# Substitutions in a minibinder against a DUF3168 domain-containing protein

The target is a DUF3168 domain-containing protein: MPDPSVALQEAIFARLQAEVSCPVYDGAPMNADMPYVSIDREVSVNDSPISGRKREQRLLYLSVWSDAGGQAEVKRLNGEVIAALDERPLALEVGRAVSVRVIQSDAQRDADGITYQGSITVRVITTH

The starting minibinder is: SREEYERLLQEAEERARGFGQAAYNQLANMFQKMERGELSEEEAEEVVEKVFERRRERFESAEAFEEMRRLFREEIREIAREAAEEARRRRQ

Folding the sequences together gives this model.
């Protein structure tokens, strides 16, 4: 059965693009105005039983970037990302997302003193 | 080379108090796209100008700012030259 990693990336991108009030990018853009959300990386761990469909736990790392001069914008956008994904069904073209949960979020000021980064970790359990 | 622009990125962080992860990510992505032929020299220069101008006051001096900006622009030209040479070699 084909691996769902690309289908998952596409589904997350489409959901965020539809429901978050700023641009969404696949990876860090080089010349985008802030604010924006980037889908940074995925880490997968095989959790399959000996027989049956393949089952994997996937951790998706997302960033929210803001330069609005305080934490309010990045925190609001973190909330939008969480609302778009946490405990919501997510249809994949390949495989199935059994569980989608946001397991961690935070916001911090970048060392440049003018940028804020929100960090969001999404745990997705897939079968295929 | 990849080692050359990574060294420049580290030096900029040291000379600008708080050059920051956002700037690092933007410039690293820019260099990678240039190496893949996905970004023109002019587009890369626009990225460098924007990133540096936003952080002008974070550099320890105007001289450090201008020196680092010059070094990044020189690296952009070098990568563009290397990409042109690579394209010529493929046509052998």
């Amino acid at each position: 059965m084909p691996d769902p990693s690309v289908a998952l990336q596409e589904a997350i991108f489409a959901r965020l693009q539809a429901e978050v009030s700023c641009p969404v990018y696949d990876g860090a853009p080089m010349n985008a105005d802030m604010p924006y959300v980037s889908i940074d990386r995925e880490v997968s761990v095989n959790d399959s039983p000996i027989s049956g469909r393949k089952r994997e736990q996937r951790l998706l790392y997302l960033s929210v970037w803001s330069d609005a001069g305080g934490q309010a914008e990045v925190k609001r956008l973190n909330g939008e990302v969480i609302a778009a994904l946490d405990e919501r069904p997510l249809a994949l073209e390949v495989g199935r997302a059994v569980s989608v949960r946001v397991i961690q979020s935070d916001a911090q000021r970048d060392a440049d003193g003018i940028t804020y980064q929100g960090s969001i970790t999404v745990r997705v359990i897939t079968t295929h | 080379s990849r080692e050359e622009y990574e060294r420049l990125l580290q030096e900029a962080e040291e000379r600008a108090r708080g050059f920051g992860q956002a700037a690092y990510n933007q410039l690293a992505n820019m260099f990678q796209k240039m190496e893949r032929g996905e970004l023109s020299e002019e587009e890369a220069e626009e990225v460098v100008e924007k990133v540096f101008e936003r952080r002008r006051e974070r550099f320890e001096s105007a001289e450090a700012f201008e020196e680092m900006r010059r070094l990044f622009r020189e690296e952009i030209r070098e990568i563009a030259r290397e990409a042109a040479e690579e394209a010529r070699r493929r046509r052998q």

Every structure and outcome here is a computed prediction, and nothing has been measured.

## The loop before helix 2 and the neighboring helices

The first mutant, R17L/V47L/K50R/R58W, is predicted to be deleterious. In the parent sequence, binder Arg58 hydrogen-bonds to the backbone of target Ala111 and Asp112, binder Lys50 forms a salt bridge with target Asp33, and binder Val47 rests against target Asn31. Tryptophan may suit the acidic Asp112 loop poorly, but the mutant cannot be placed reliably, so the cause is uncertain.

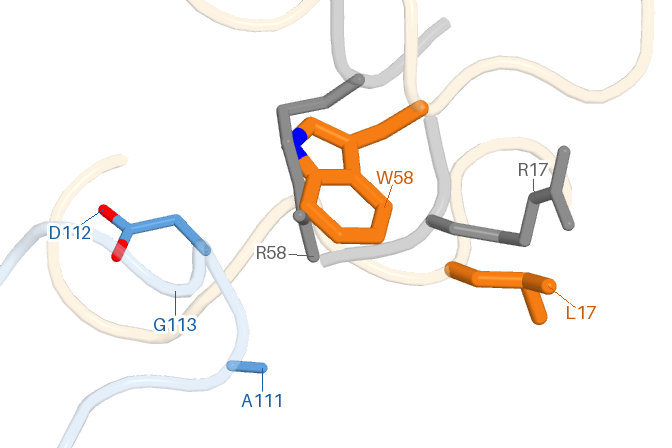
R58W and R17L, with old side chains in gray, new ones in orange, and target Ala111, Asp112 and Gly113 in blue. These views use one predicted model apiece and draw its polar contacts as dashes; only those that persist from model to model count as bonds in the text.

G18A/G20N/A22S/N29S also comes out as deleterious, with no dependable binding mode. The parent's Ala22 sits against target Trp65 and Thr115, where a hydroxyl may be unwelcome. Serine may also be too short to reproduce binder Asn29's hydrogen bond to the target Ala28 backbone, and replacing the glycines restricts the binder's loop.

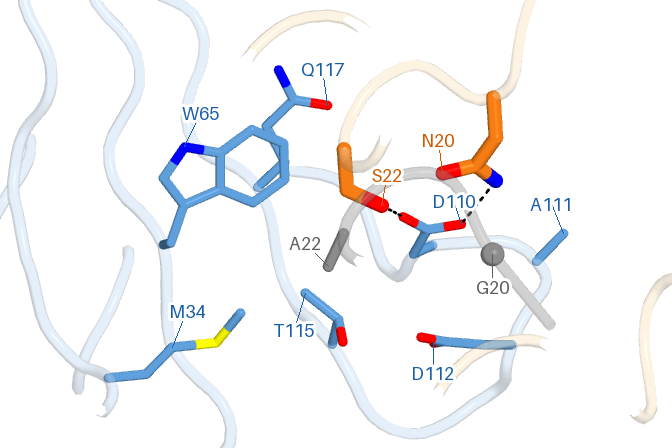
A22S and G20N near target Trp65, Asp110 and Thr115.

F19L/M34L/E75S is predicted to be beneficial and becomes the parent sequence. Binder position 19 still only grazes target Asp112, while positions 34 and 75 make no consistent contact. Binder Arg54 gains a hydrogen bond to target Thr115, and binder Gly18 loses its backbone bond to target Asp112. That exchange does not clearly explain the improvement.

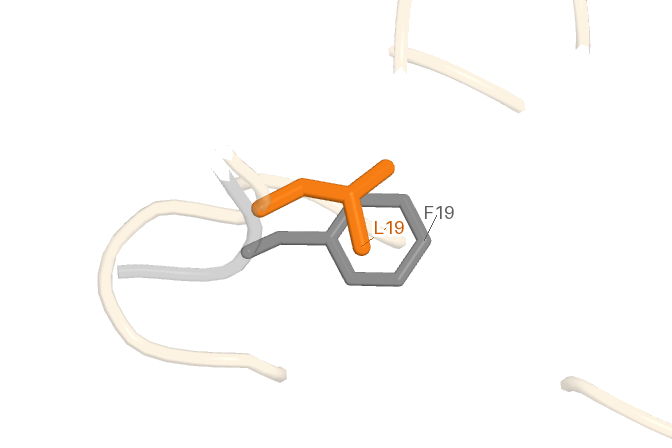
F19L, with no target residue near enough to draw.

For G20Y/Q21Y/Q26W/R54I, the prediction is strongly deleterious, and no credible complex forms. Isoleucine cannot supply binder Arg54's salt bridge to target Asp67 or its bond to target Thr115. The new aromatic rings may also crowd the surface where binder Gln21 meets target Trp65 and binder Gln26 meets target Met30.

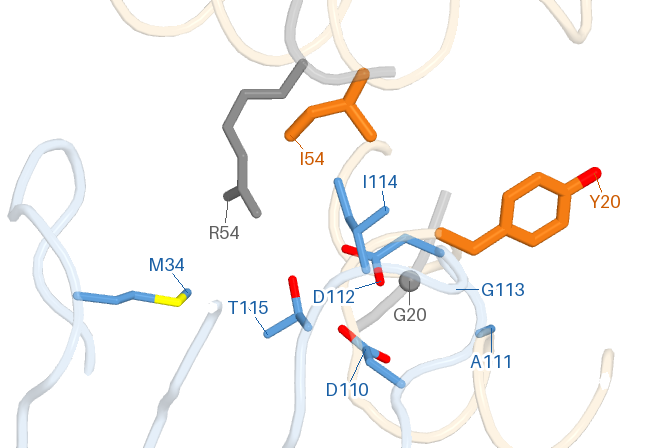
R54I and G20Y, overlaid on the parent complex near target Asp112, Ile114 and Thr115.

## Helix 2 and the target's Ala28 to Met30 loop

Q21R/K33H/L39G/R58K is predicted to be strongly beneficial and is carried forward. Binder Arg21 keeps the backbone hydrogen bond to target Asp110 and trades packing against target Trp65 for a hydrogen bond to target Gln117. Where binder Lys33 simply leaned on target Met30, histidine lies against target Pro29 and Met30 and bonds to the backbone of target Ala28 and Met30. A compact polar ring plausibly suits a loop offering both nonpolar side chains and exposed backbone.

Binder Gly39 gives up most of leucine's contact with target Met30, and Lys58 keeps the arginine's contacts. Nearby, binder Leu34 now meets that methionine as Gln26 and Asn29 leave it, and Asn29 gains a bond to the target Pro29 backbone. Target Thr115 gains packing from binder Ala22 but loses its bond to Arg54. No single substitution can take the credit.

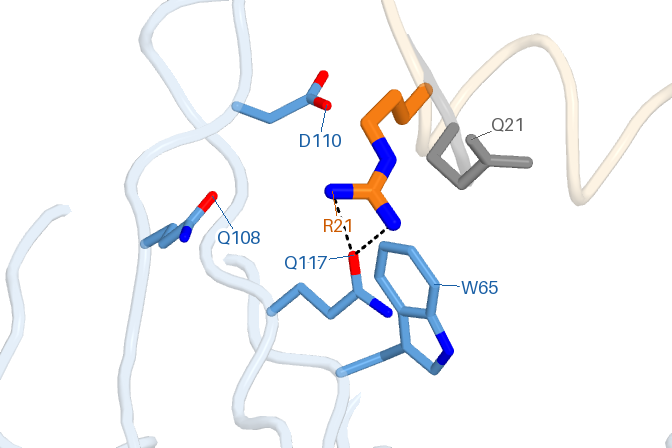
Q21R beside target Trp65, Gln108, Asp110 and Gln117.

Y24R/V48F has a beneficial predicted effect and joins the parent sequence. Neither position touches the target consistently, before or after. Binder Lys50 and Lys58 even lose hydrogen bonds to target Asn31 and Ala111, respectively, so the contacts leave this gain unexplained.

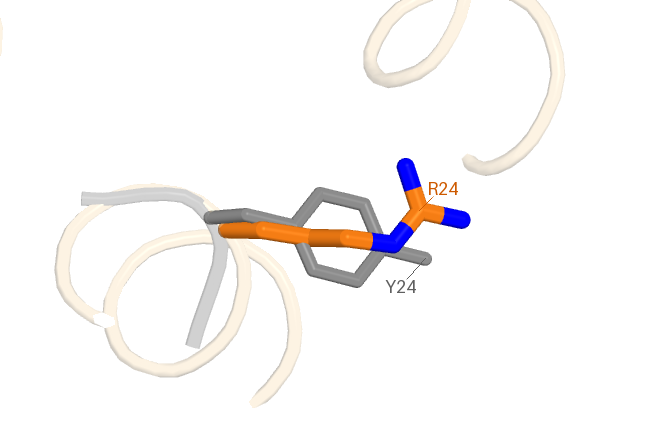
Y24R, with no target residue within drawing range.

N29E/R54V is predicted to be strongly deleterious. Binder Glu29 merely touches target Ala28, where asparagine bonded to the backbone of target Ala28 and Pro29. A charged glutamate cannot donate hydrogen bonds as an amide does. Binder Val54 retains contact with target Ile114 but drops the salt bridge to target Asp67. Either loss could be responsible.

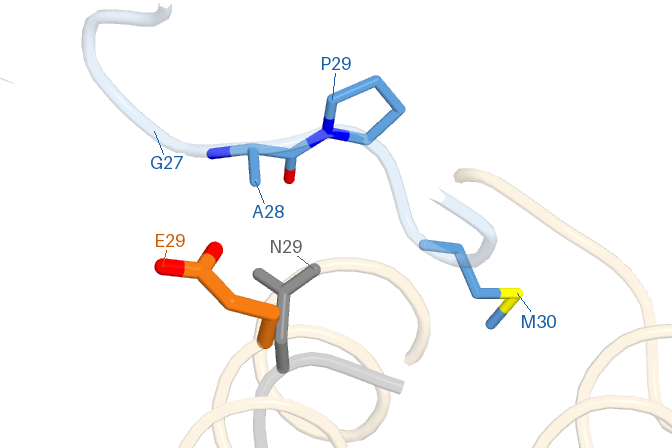
N29E next to target Ala28, Pro29 and Met30.

## Around target Trp65 and Met30

With G18Y/A22L, the modelled effect is strongly deleterious, and the binder finds no settled position. The parent's Ala22 fits against target Trp65 and Thr115 while its backbone bonds to target Asp110. Leucine probably needs more room than this close approach allows, although tyrosine in the binder's loop could contribute.

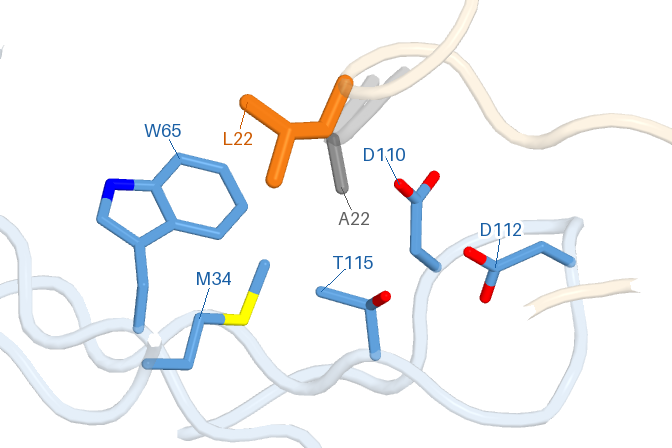
A22L among target Met34, Trp65, Asp110 and Thr115.

G18P/R21S/G39A/A44G is likewise strongly deleterious in the prediction. Binder Ser21 keeps the backbone bond to target Asp110 but does not reach target Gln117. Binder Ala39 gains contact with target Met30 while Gly44 largely loses it, and Pro18 stays peripheral. Although binder Lys50 gains a bond to target Asn31, the unchanged His33 loses its hold on target Ala28 and Pro29, suggesting that small substitutions nearby can unseat it.

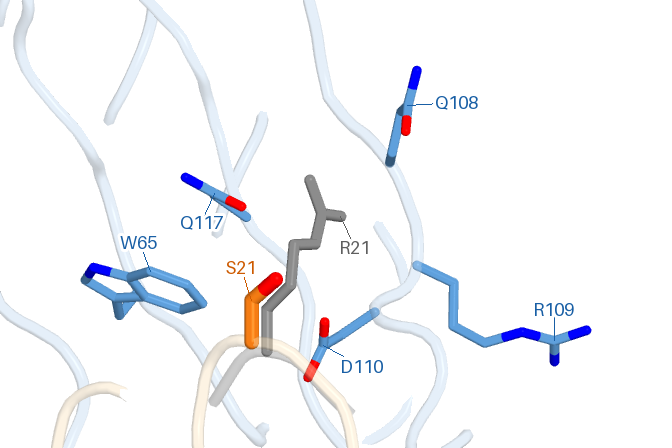
R21S near target Trp65, Asp110 and Gln117.

Y5V/R24Y/L34M is predicted to be deleterious. Binder Met34 presses against target Met30, which leucine only brushes in the current parent, and binder Leu19 and Lys58 gain bonds to the backbone of target Asp112 and Ala111. Binder positions 5 and 24 remain off the interface. The added contacts do not explain the decline, which might instead arise within the binder's fold.

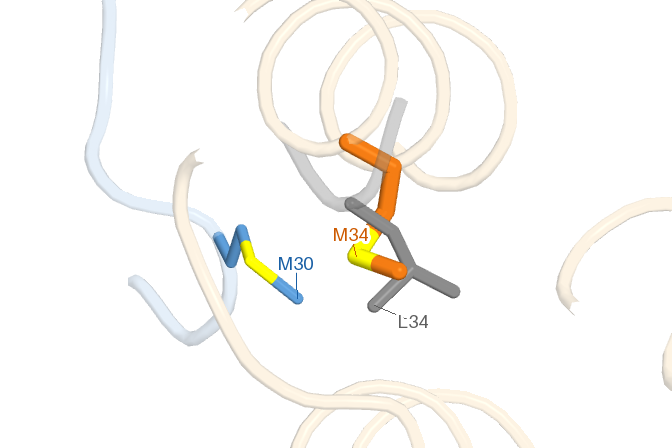
L34M beside target Met30.

A strongly deleterious prediction follows for G18W/H33S/G39E, which has no trustworthy docked structure. Serine lacks the ring that binder His33 lays against target Pro29 and Met30. Meanwhile, binder Glu39 would bring a charge near that nonpolar methionine, and Trp18 adds bulk to a loop.

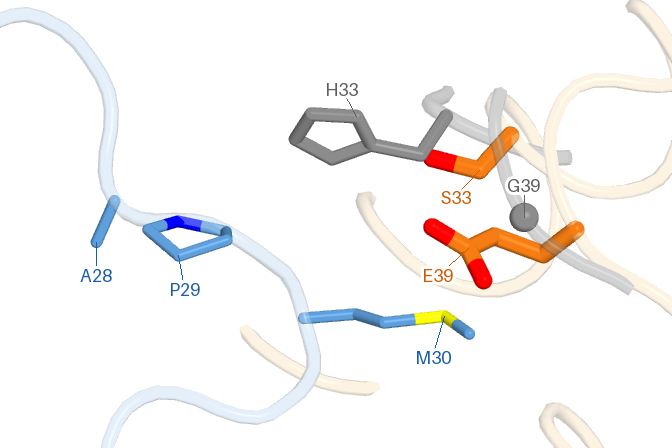
H33S and G39E with target Ala28, Pro29 and Met30.

## Along helix 2 and across to helix 3

A22E/A23N/N29W is computed to be strongly deleterious, leaving the binder's placement uncertain. Glutamate at binder position 22 would put a larger, negative group near target Asp110. Tryptophan is unlikely to reproduce binder Asn29's bonds to the target backbone. Binder Ala23 has no consistent contact to lose.

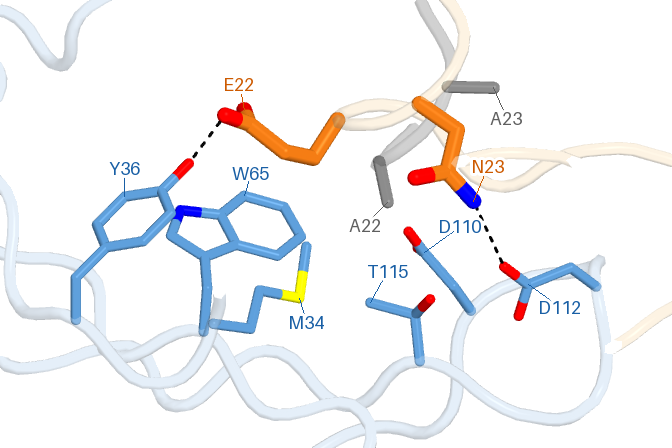
A22E and A23N near target Trp65, Asp110 and Thr115.

L19E/A22L/H33Y is predicted to be strongly deleterious, and the binder docks differently. Binder Leu22 makes none of alanine's contacts with target Trp65, Asp110 and Thr115, and Glu19 loses the light touch on target Asp112. Binder Tyr33 retains only packing against target Met30. Bulk at position 22 is again a plausible cause, though it is not isolated.

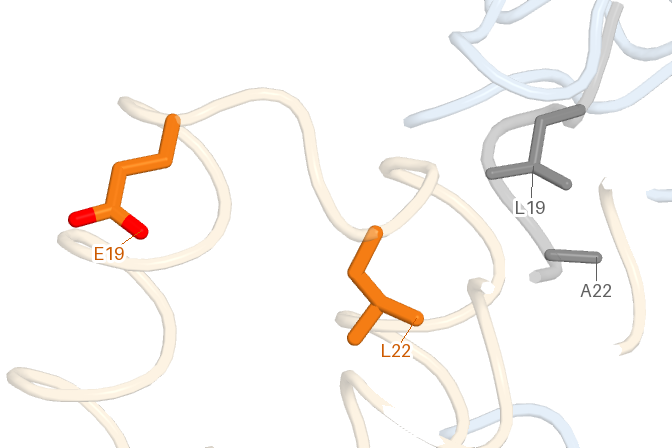
A22L and L19E with the two binders superimposed and no target residue close enough to draw.

For R21M/M30F/L34A, the expected effect is strongly deleterious. Binder Met21 keeps the backbone bond to target Asp110 but loses the bond to target Gln117. Binder Phe30 still contacts target Met30, while Ala34 no longer reaches it. Binder Asn29 also loses its bonds to target Ala28 and Pro29, perhaps because the neighboring phenylalanine alters the fit.

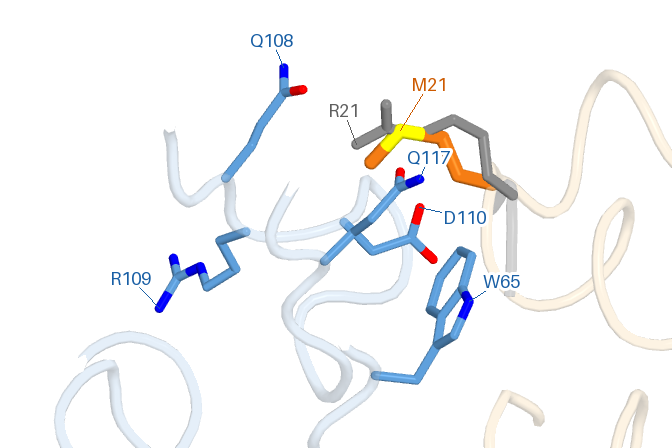
R21M alongside target Trp65, Asp110 and Gln117.

A22M/N29Y/E38S/R54Y comes out as strongly deleterious, without a well-defined complex. It enlarges binder Ala22, removes the Asn29 amide and eliminates the charge that pairs with target Asp67, any of which could matter. Binder Glu38 only skims target Met30 in the parent sequence.

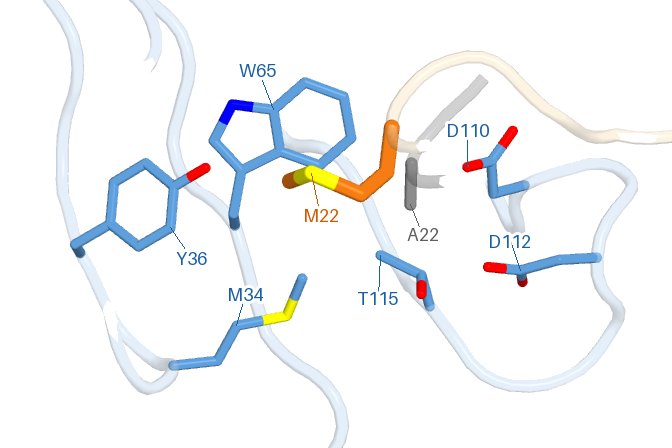
A22M near target Trp65, Asp110 and Thr115.

R21W/N29F/H33F/R54L is predicted to be strongly deleterious and cannot be docked reliably. Hydrophobic side chains replace the binder's polar links to target Gln117, Ala28, Pro29 and Asp67. Extra nonpolar surface apparently does not compensate for those directional interactions.

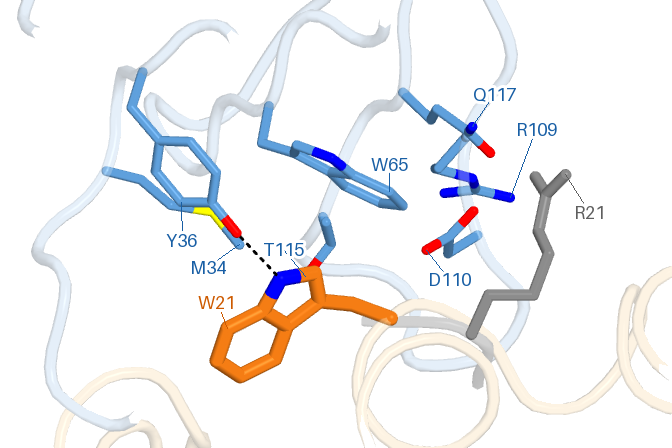
R21W near target Trp65, Asp110 and Gln117.

## What the target wants from a binder

The best design combines F19L/M34L/E75S, Q21R/K33H/L39G/R58K and Y24R/V48F. Its interface is confidently modelled, and it is predicted to be far better than the start: SREEYERLLQEAEERARGLGRAARNQLANMFQHLERGEGSEEEAEEVFEKVFERRREKFESAEAFEEMRRLFRESIREIAREAAEEARRRRQ

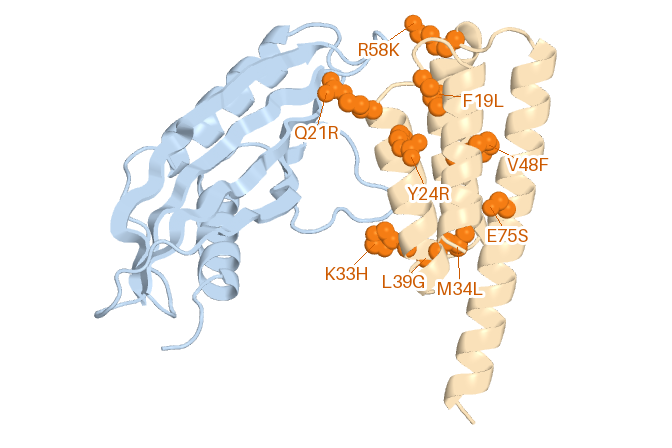
The final complex, with the target in pale blue, the binder in pale orange and side chains that differ from the start as orange spheres.

On binder helix 2, the predictions favor a small alanine at 22 against target Trp65 and Thr115, and a long hydrogen-bonding arginine at 21 reaching target Gln117. The backbone at both positions bonds to target Asp110. Compact polar side chains, Asn29 and His33, suit the backbone of the target's Ala28 loop. Binder Met30, Ala44 and Val47 provide nonpolar surface around target Met30, with glycine at 39 beside them.

On helix 3, the predictions favor positive charges facing the target's aspartates: Lys50 with Asp33, Arg54 with Asp67, and Arg55 and Lys58 near Asp112.

They disfavor enlarging binder position 22, placing hydrophobic residues at 21, 29, 33 or 54, and replacing the loop glycines at 18 and 20. Because every mutant carries several substitutions, these preferences are inferred from combinations, and added contacts alone do not guarantee a better prediction.